# Substitutions in a minibinder against an HTH cro/C1-type domain-containing protein

The starting design is a 75-residue minibinder that sets three helices against its target, an HTH cro/C1-type domain-containing protein. Every structure and effect reported here comes from computational prediction, not from measurement.

Target sequence: MSALLKQAIEHWDFVAPLLQKPKNDDEYRIMAESVDELLEIIGRDENHPLKSLLLRMADLLEAYDAETYPDEPSDPKGMLAFLMEQHKLRQSDLPEVGTQSVVSEILSGKRELNVRQIKALCERFGCSPAVFMP

Starting design: SIKSKLANFLALAQNADPGDSRWIRLLLRFAEALTEEYQRLKRDGVVFDAETLRLYERLKRANRRNILIERAFLR

This is the structural model for those sequences.
């Protein structure tokens, strides 16, 4: 038996909780807190020897999230409102979409965004077209 | 509402290009603002329904991933 494998077997019970996908929210919480602590230890050192551990744990948390939480469905009019609020834009500040009344109708649900308008919004905001597609 | 803002944030984060560092930094600012709003409502005594609690937990998780991307640990 190699010395490396012998050490891994000897210490497995101590490290396994950080190297296995969480089985429940309690195990998730413990791993997430450990990721937050590792982020503090590593800081911005891209060459830190613990980077590989951090990335493995982050991958395991992401795998848990993918199984536990479905993707959030798109709400195009809500997304437009959200982006306008975050960027402090008025309804008249989006000429690439249309007039103020066109924007108002979209925000109220009386009118749907078309492909041209979605492309224009994505160029302006820098987001994926998927966020505007139901 | 805070619930719809949380949902919209998650849609943005789920569709973000990890290579677009300016966009990732913007998402970090959105998450900070929403966290502040959520905590203020909680201090003001607002009782959140189960869906809002779920969405806030998801915001924290997506923000952790964005922190890792911003620090150049992920792409």
């Amino acid at each position: 038996m190699s010395a490396l494998l012998k050490q891994a077997i000897e210490h497995w019970d101590f490290v396994a909780p950080l190297l296995q996908k969480p089985k429940n929210d309690d195990e998730y919480r413990i791993m997430a807190e450990s990721v937050d602590e590792l982020l503090e230890i590593i800081g911005r050192d891209e060459n830190h020897p613990l980077k590989s551990l951090l990335l493995r744990m982050a991958d395991l948390l992401e795998a848990y999230d993918a199984e536990t939480y479905p993707d959030e469905p798109s709400d195009p009019k809500g997304m437009l409102a959200f982006l306008m609020e975050q960027h402090k834009l008025r309804q008249s500040d989006l000429p690439e979409v249309g007039t103020q009344s066109v924007v108002s109708e979209i925000l109220s649900g009386k009118r749907e965004l078309n492909v041209r308008q979605i492309k224009a919004l994505c160029e302006r905001f820098g987001c994926s077209p998927a966020v505007f597609m139901p | 509402s805070i619930k719809s803002k949380l949902a919209n944030f998650l849609a943005l984060a789920q569709n973000a290009d990890p290579g677009d560092s300016r966009w990732i930094r913007l998402l970090l600012r959105f998450a900070e603002a929403l966290t502040e709003e959520y905590q203020r409502l909680k201090r003001d005594g607002v009782v959140f329904d189960a869906e809002t609690l779920r969405l806030y937990e998801r915001l924290k998780r997506a923000n952790r991933r964005n922190i890792l991307i911003e620090r150049a640990f992920l792409r």

Binder helices 1 and 2 cover a largely hydrophobic surface around target Met79, Phe82 and Val131, and helix 1 also meets the target's acidic loop at Asp71 and Glu72. Helix 3 pairs arginines with target Asp36, Glu62, Asp65 and Glu72, then ends beside target Leu39, Ile42 and Leu54. Each variant is built on the current lead, initially this design, and compared with it.

## F30Y

Against the current lead, F30Y likely wins on predicted binding. In helix 2, binder Phe30 rests against target Gln86. Tyr30 keeps that contact, extends to target Phe82, Leu83 and His87, and hydrogen-bonds to the histidine. The added hydroxyl plausibly anchors the ring where hydrophobic and polar surfaces meet. F30Y is carried forward.

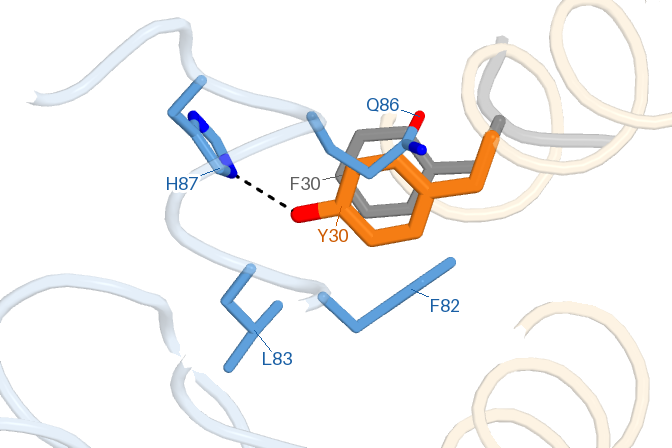
F30Y beside target Phe82, Leu83, Gln86 and His87, with the old side chain gray, the new one orange and target residues blue. These views use one predicted model apiece and draw its polar contacts as dashes; the text counts only contacts that most of the models share.

## K5I

With K5I, predicted affinity is lowered relative to the current lead. Binder Lys5 in helix 1 lies against target Phe82 and forms a salt bridge with target Glu85. Isoleucine preserves only the nonpolar contact, so the missing charge pair probably contributes to the loss. Lys5 stays.

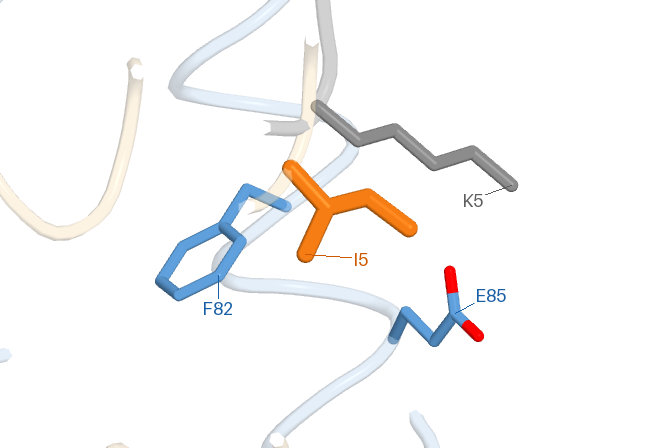
K5I beside target Phe82 and Glu85.

## A11V/A72F

The prediction for A11V/A72F is strongly affinity-enhancing. Both binder alanines only graze the target. In helix 1, Val11 now fits against target Glu72, Ser74, Met79 and Val131, while in helix 3, Phe72 reaches target Ile42, Lys51 and Leu54. Larger nonpolar side chains appear to fill spare room, although their separate contributions are unknown. Both enter the lead.

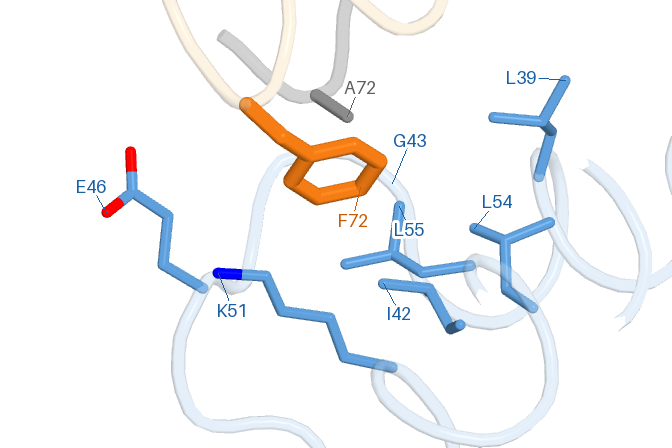
A72F with surrounding target residues, including Ile42, Lys51 and Leu54.

## V11Y/N15L/R75Q

V11Y/N15L/R75Q loosens the binder's predicted grip. Binder Tyr11 keeps the valine's partners, adds target Pro73 and hydrogen-bonds to the backbone of target Ala130. Nearby, binder Leu15 touches target Ala130 as well as Val131, the asparagine's partner. The binder's terminal position 75 has no stable contact either way. The added contacts do not explain the loss, and the lead is unchanged.

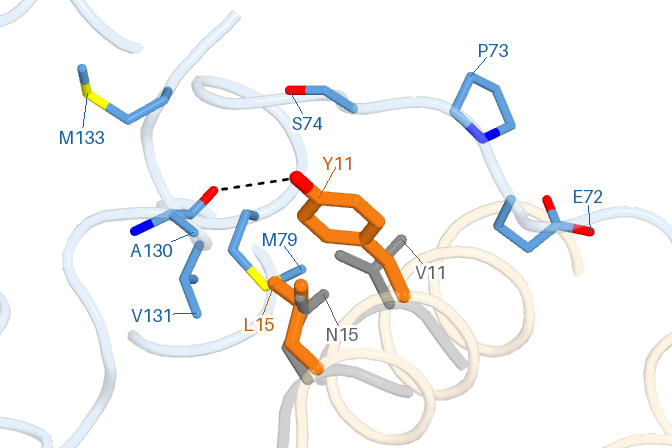
V11Y and N15L near target Glu72, Pro73, Met79, Ala130 and Val131.

## Q14Y/F72V

The Q14Y/F72V variant's affinity is estimated to be lower than that of the current lead. Binder Gln14 in helix 1 lies along target Asp71 and Glu72 and hydrogen-bonds to the latter's backbone, whereas tyrosine finds no lasting partner. Binder Val72 retains target Lys51 but falls short of Ile42 and Leu54. Either loss could matter, and neither substitution is kept.

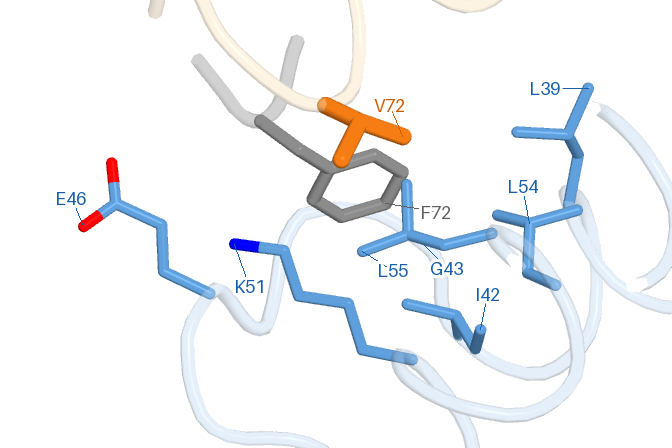
F72V near target Leu39, Ile42, Lys51 and Leu54.

## R75T

R75T likely ties with the current lead on predicted binding. Neither arginine nor threonine engages the target consistently from the binder's last position, which may explain the indifference. The lead keeps Arg75.

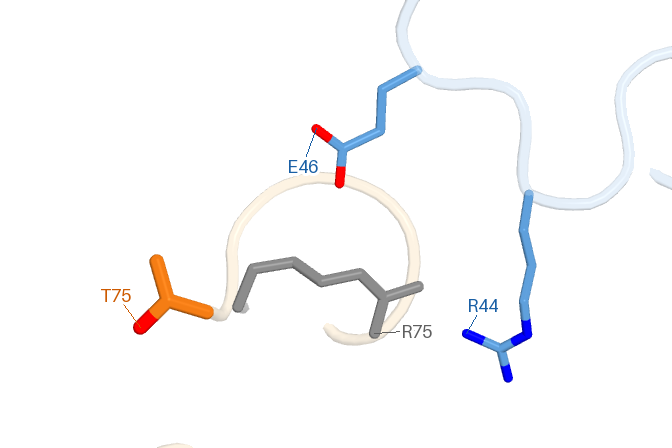
R75T with target Arg44 and Glu46.

## R61K/R64E/R75H

Consider R61K/R64E/R75H: computed affinity falls far below the current lead's. In helix 3, binder Lys61 preserves the arginine's salt bridge to target Asp65 and hydrogen bond to target Tyr69. Binder Arg64 touches target Val35 and pairs with Asp36, but Glu64 gives up both and puts a negative charge beside that aspartate. Binder position 75 remains unengaged. Repulsion is a plausible cause, though it is not isolated. The variant is set aside.

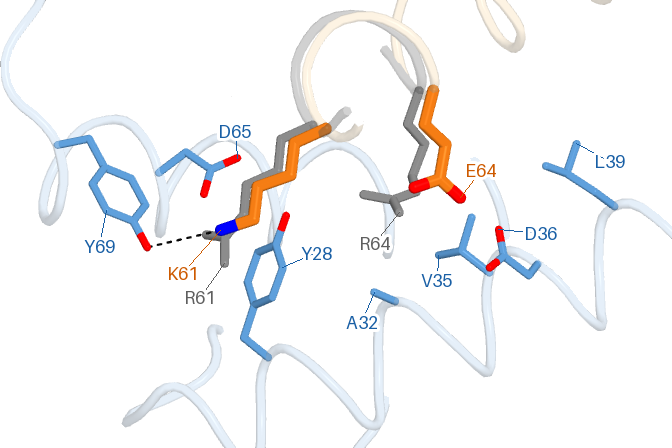
R61K and R64E near target Tyr28, Val35, Asp36, Asp65 and Tyr69.

## A7D/L10F/R64Y

A7D/L10F/R64Y is predicted to be strongly affinity-reducing. In helix 1, Asp7 replaces an alanine resting on target Glu72, bringing like charges together, while Phe10 skims that glutamate just as leucine does. Binder Tyr64 contacts target Ala32, Val35 and Asp36, but offers hydrogen bonds in place of a salt bridge. Poorer charge matching at two acidic sites may account for the drop. None of the three is kept.

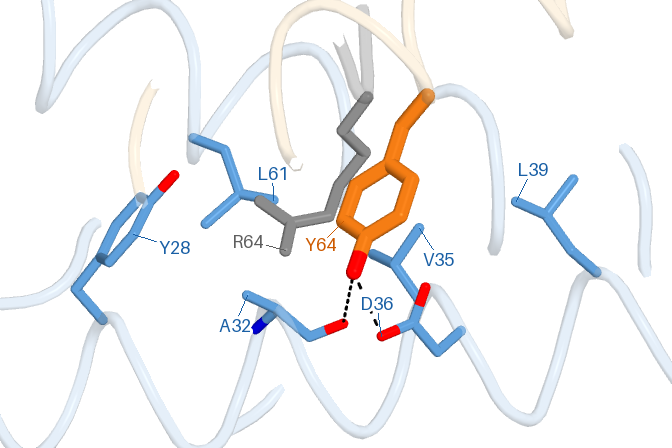
R64Y near target Ala32, Val35 and Asp36.

## R54W

R54W leaves the binder's modelled grip about as it was. Binder Arg54 in helix 3 leans on target Tyr69, and tryptophan also covers target Pro70. The extra contact brings no evident benefit, so Arg54 stays.

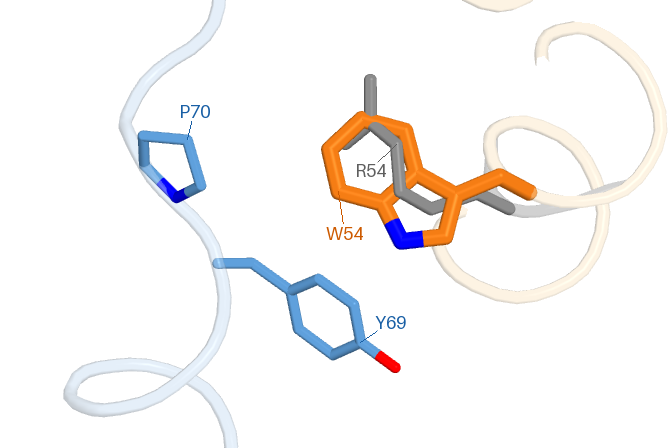
R54W beside target Tyr69 and Pro70.

## N15G/R71K

The estimated affinity of N15G/R71K is below that of the current lead. Binder Gly15 loses the asparagine's contact with target Val131, and glycine generally destabilizes helices. In helix 3, binder Arg71 hydrogen-bonds to the backbones of target Leu39 and Gly43, while lysine, with its single amino group, keeps only the bond to Gly43. Both changes may contribute, and the lead stands.

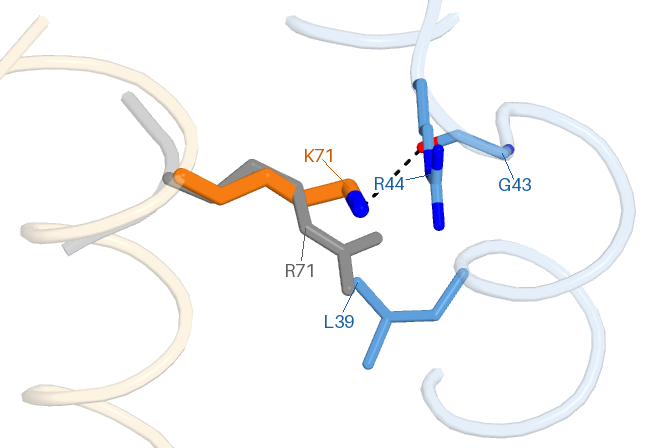
R71K beside target Leu39, Gly43 and Arg44.

## N8G/Q14R

Against the current lead, N8G/Q14R likely loses on predicted binding by a wide margin. Binder Asn8 in helix 1 hydrogen-bonds to the backbone of target Gly78 and sits against Met79 and Phe82. Glycine gives up nearly all of this. Binder Arg14 keeps the backbone bond to target Glu72 and gains a salt bridge to Asp71, but no longer packs against Glu72. Removing the asparagine looks costly, though its share cannot be separated. The variant is dropped.

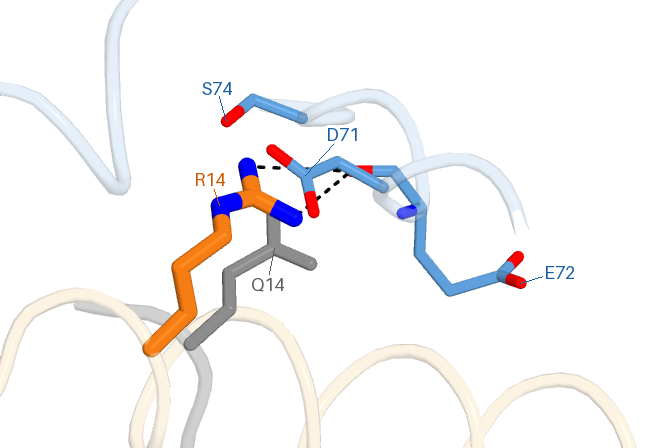
Q14R beside target Asp71, Glu72 and Ser74.

## Q14K/R22Y

With Q14K/R22Y, expected affinity is lowered relative to the current lead. Binder Lys14 pairs with target Asp71 but loses the glutamine's backbone bond to target Glu72. In helix 2, Tyr22 hydrogen-bonds to target His87, whereas arginine only brushes target Gly126. Binder Lys5 also loses its contacts, and binder Asn8 its backbone bond, suggesting that helix 1 sits less well. Neither substitution is kept.

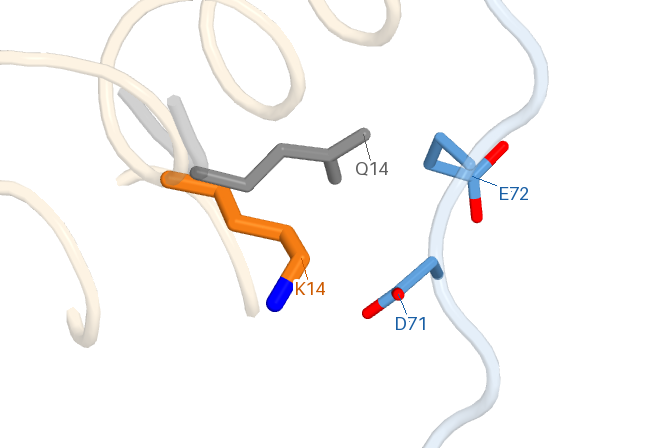
Q14K beside target Asp71 and Glu72.

## A7R/L26N/L68I

The prediction for A7R/L26N/L68I is affinity-enhancing. In helix 2, binder Leu26 hardly reaches target His87, while Asn26 hydrogen-bonds to the backbone of target Phe125. Nearby, binder Arg22 gains a backbone bond to target Glu123. Binder Arg7 touches target Glu72 less than alanine does, although its charge may suit that loop. In helix 3, Ile68 keeps target Leu39 and loses Leu54. The new hydrogen bonds could explain the gain, but no substitution is tested alone. All three are carried forward.

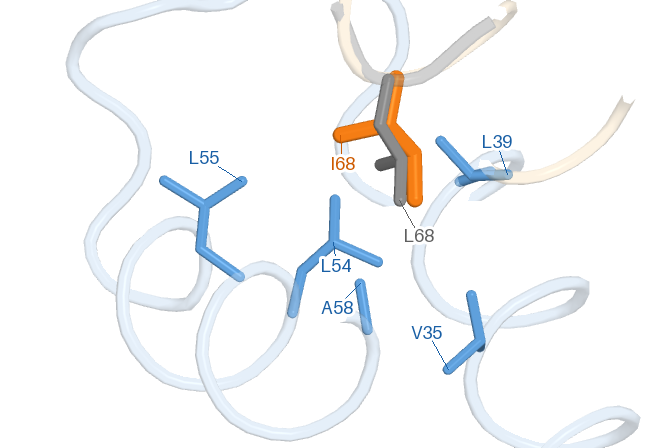
L68I near target Val35, Leu39 and Leu54.

## Y30V/R64S/R65K

Altering the binder by Y30V/R64S/R65K loosens its predicted grip. Binder Val30 retains target Phe82 and Gln86 but loses Leu83 and His87. Binder Ser64 trades the salt bridge to target Asp36 for a hydrogen bond and no longer reaches Ala32 or Val35. Binder Lys65 in helix 3 still pairs with target Glu62, with less packing than arginine. The shorter side chains probably cover these sites less well. The lead is unchanged.

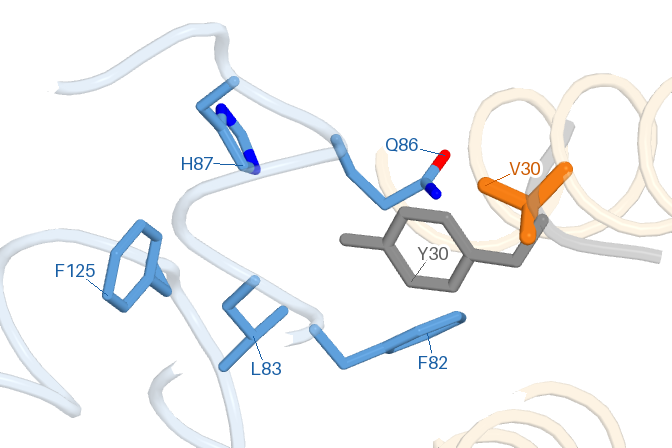
Y30V near target Phe82, Leu83, Gln86 and His87.

## R54F

The R54F variant's affinity is estimated to be close to that of the current lead. Phenylalanine rests on target Tyr69 as arginine does. Together with the tryptophan result, this suggests that binder position 54 does not need a charge. Arg54 remains.

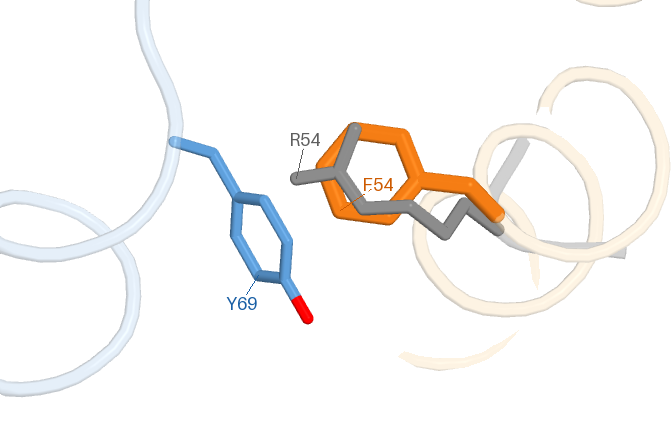
R54F beside target Tyr69.

## R58V/E70N

Against the current lead, R58V/E70N likely ties on predicted binding. In helix 3, binder Val58 keeps target Tyr69 but loses the arginine's salt bridge to target Glu72 and backbone bond to target Pro70. Binder Asn70 loses the glutamate's salt bridge to target Arg44. The contacts alone do not explain the tie, though charge pairs can yield little net benefit when water competes for them. The lead stays as it is.

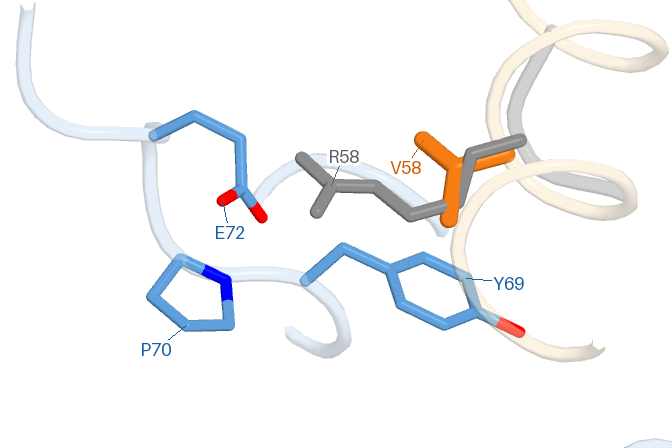
R58V beside target Tyr69, Pro70 and Glu72.

## L34H

Consider L34H: predicted affinity is sharply lowered relative to the current lead. Both side chains touch target Phe82 from helix 2. With histidine, however, binder Tyr30 loses its packing against target Phe82 and His87, and binder Asn8 loses its bond to target Gly78. A polar ring seems to fit this hydrophobic spot poorly and to unsettle its neighbors. Leu34 stays.

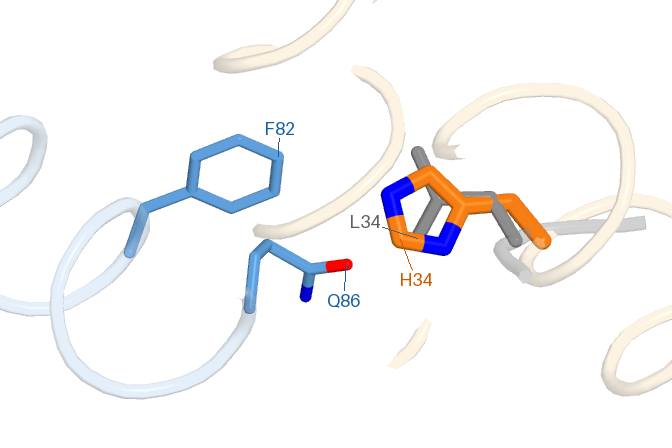
L34H beside target Phe82 and Gln86.

## R22E

R22E is predicted to be affinity-neutral. Binder Arg22 hydrogen-bonds to the backbones of target Glu123 and Arg124, while glutamate makes no persistent contact. Those bonds therefore appear dispensable, which makes them a less likely source of the gain from A7R/L26N/L68I. The lead keeps Arg22.

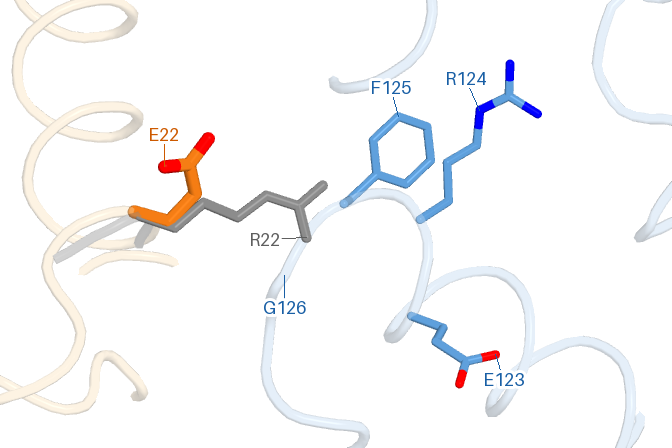
R22E beside target Glu123, Arg124, Phe125 and Gly126.

## The design with A7R/A11V/L26N/F30Y/L68I/A72F

The best design in the series carries these six substitutions. Its predicted binding is far better than that of the starting design, and its interface is modelled with confidence.

Final design: SIKSKLRNFLVLAQNADPGDSRWIRNLLRYAEALTEEYQRLKRDGVVFDAETLRLYERLKRANRRNIIIERFFLR

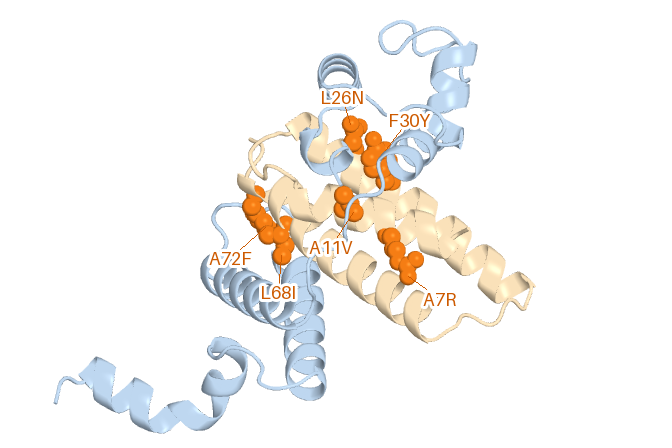
The final complex, with the target pale blue, the binder pale orange and side chains that differ from the start as orange spheres.

## What this target wants from a binder

The predictions favor close packing on two hydrophobic patches. Around target Met79, Phe82 and Val131, they favor a compact valine at binder position 11, a nonpolar leucine at 34 and a tyrosine at 30 that can also hydrogen-bond to target His87. At target Ile42 and Leu54, they favor a large nonpolar side chain such as binder Phe72. Of these, only positions 30 and 34 are tested by single substitutions.

Among polar contacts, the favored designs use the amides of binder Asn8, Gln14 and Asn26, along with Arg71, to hydrogen-bond to the target backbone. They also keep binder Arg64 opposite target Asp36. These preferences are inferred from combined substitutions. Binder positions 22, 54, 58, 70 and 75 each tolerate at least one replacement, so a modelled salt bridge or hydrogen bond is not always important.

The predictions disfavor histidine at binder position 34 and isoleucine in place of binder Lys5, which pairs with target Glu85. With less certainty about each individual cause, they also argue against acidic side chains facing target Asp36 or Glu72, glycine on the contact face of helix 1, and shrinking the binder's aromatic residues at 30 and 72.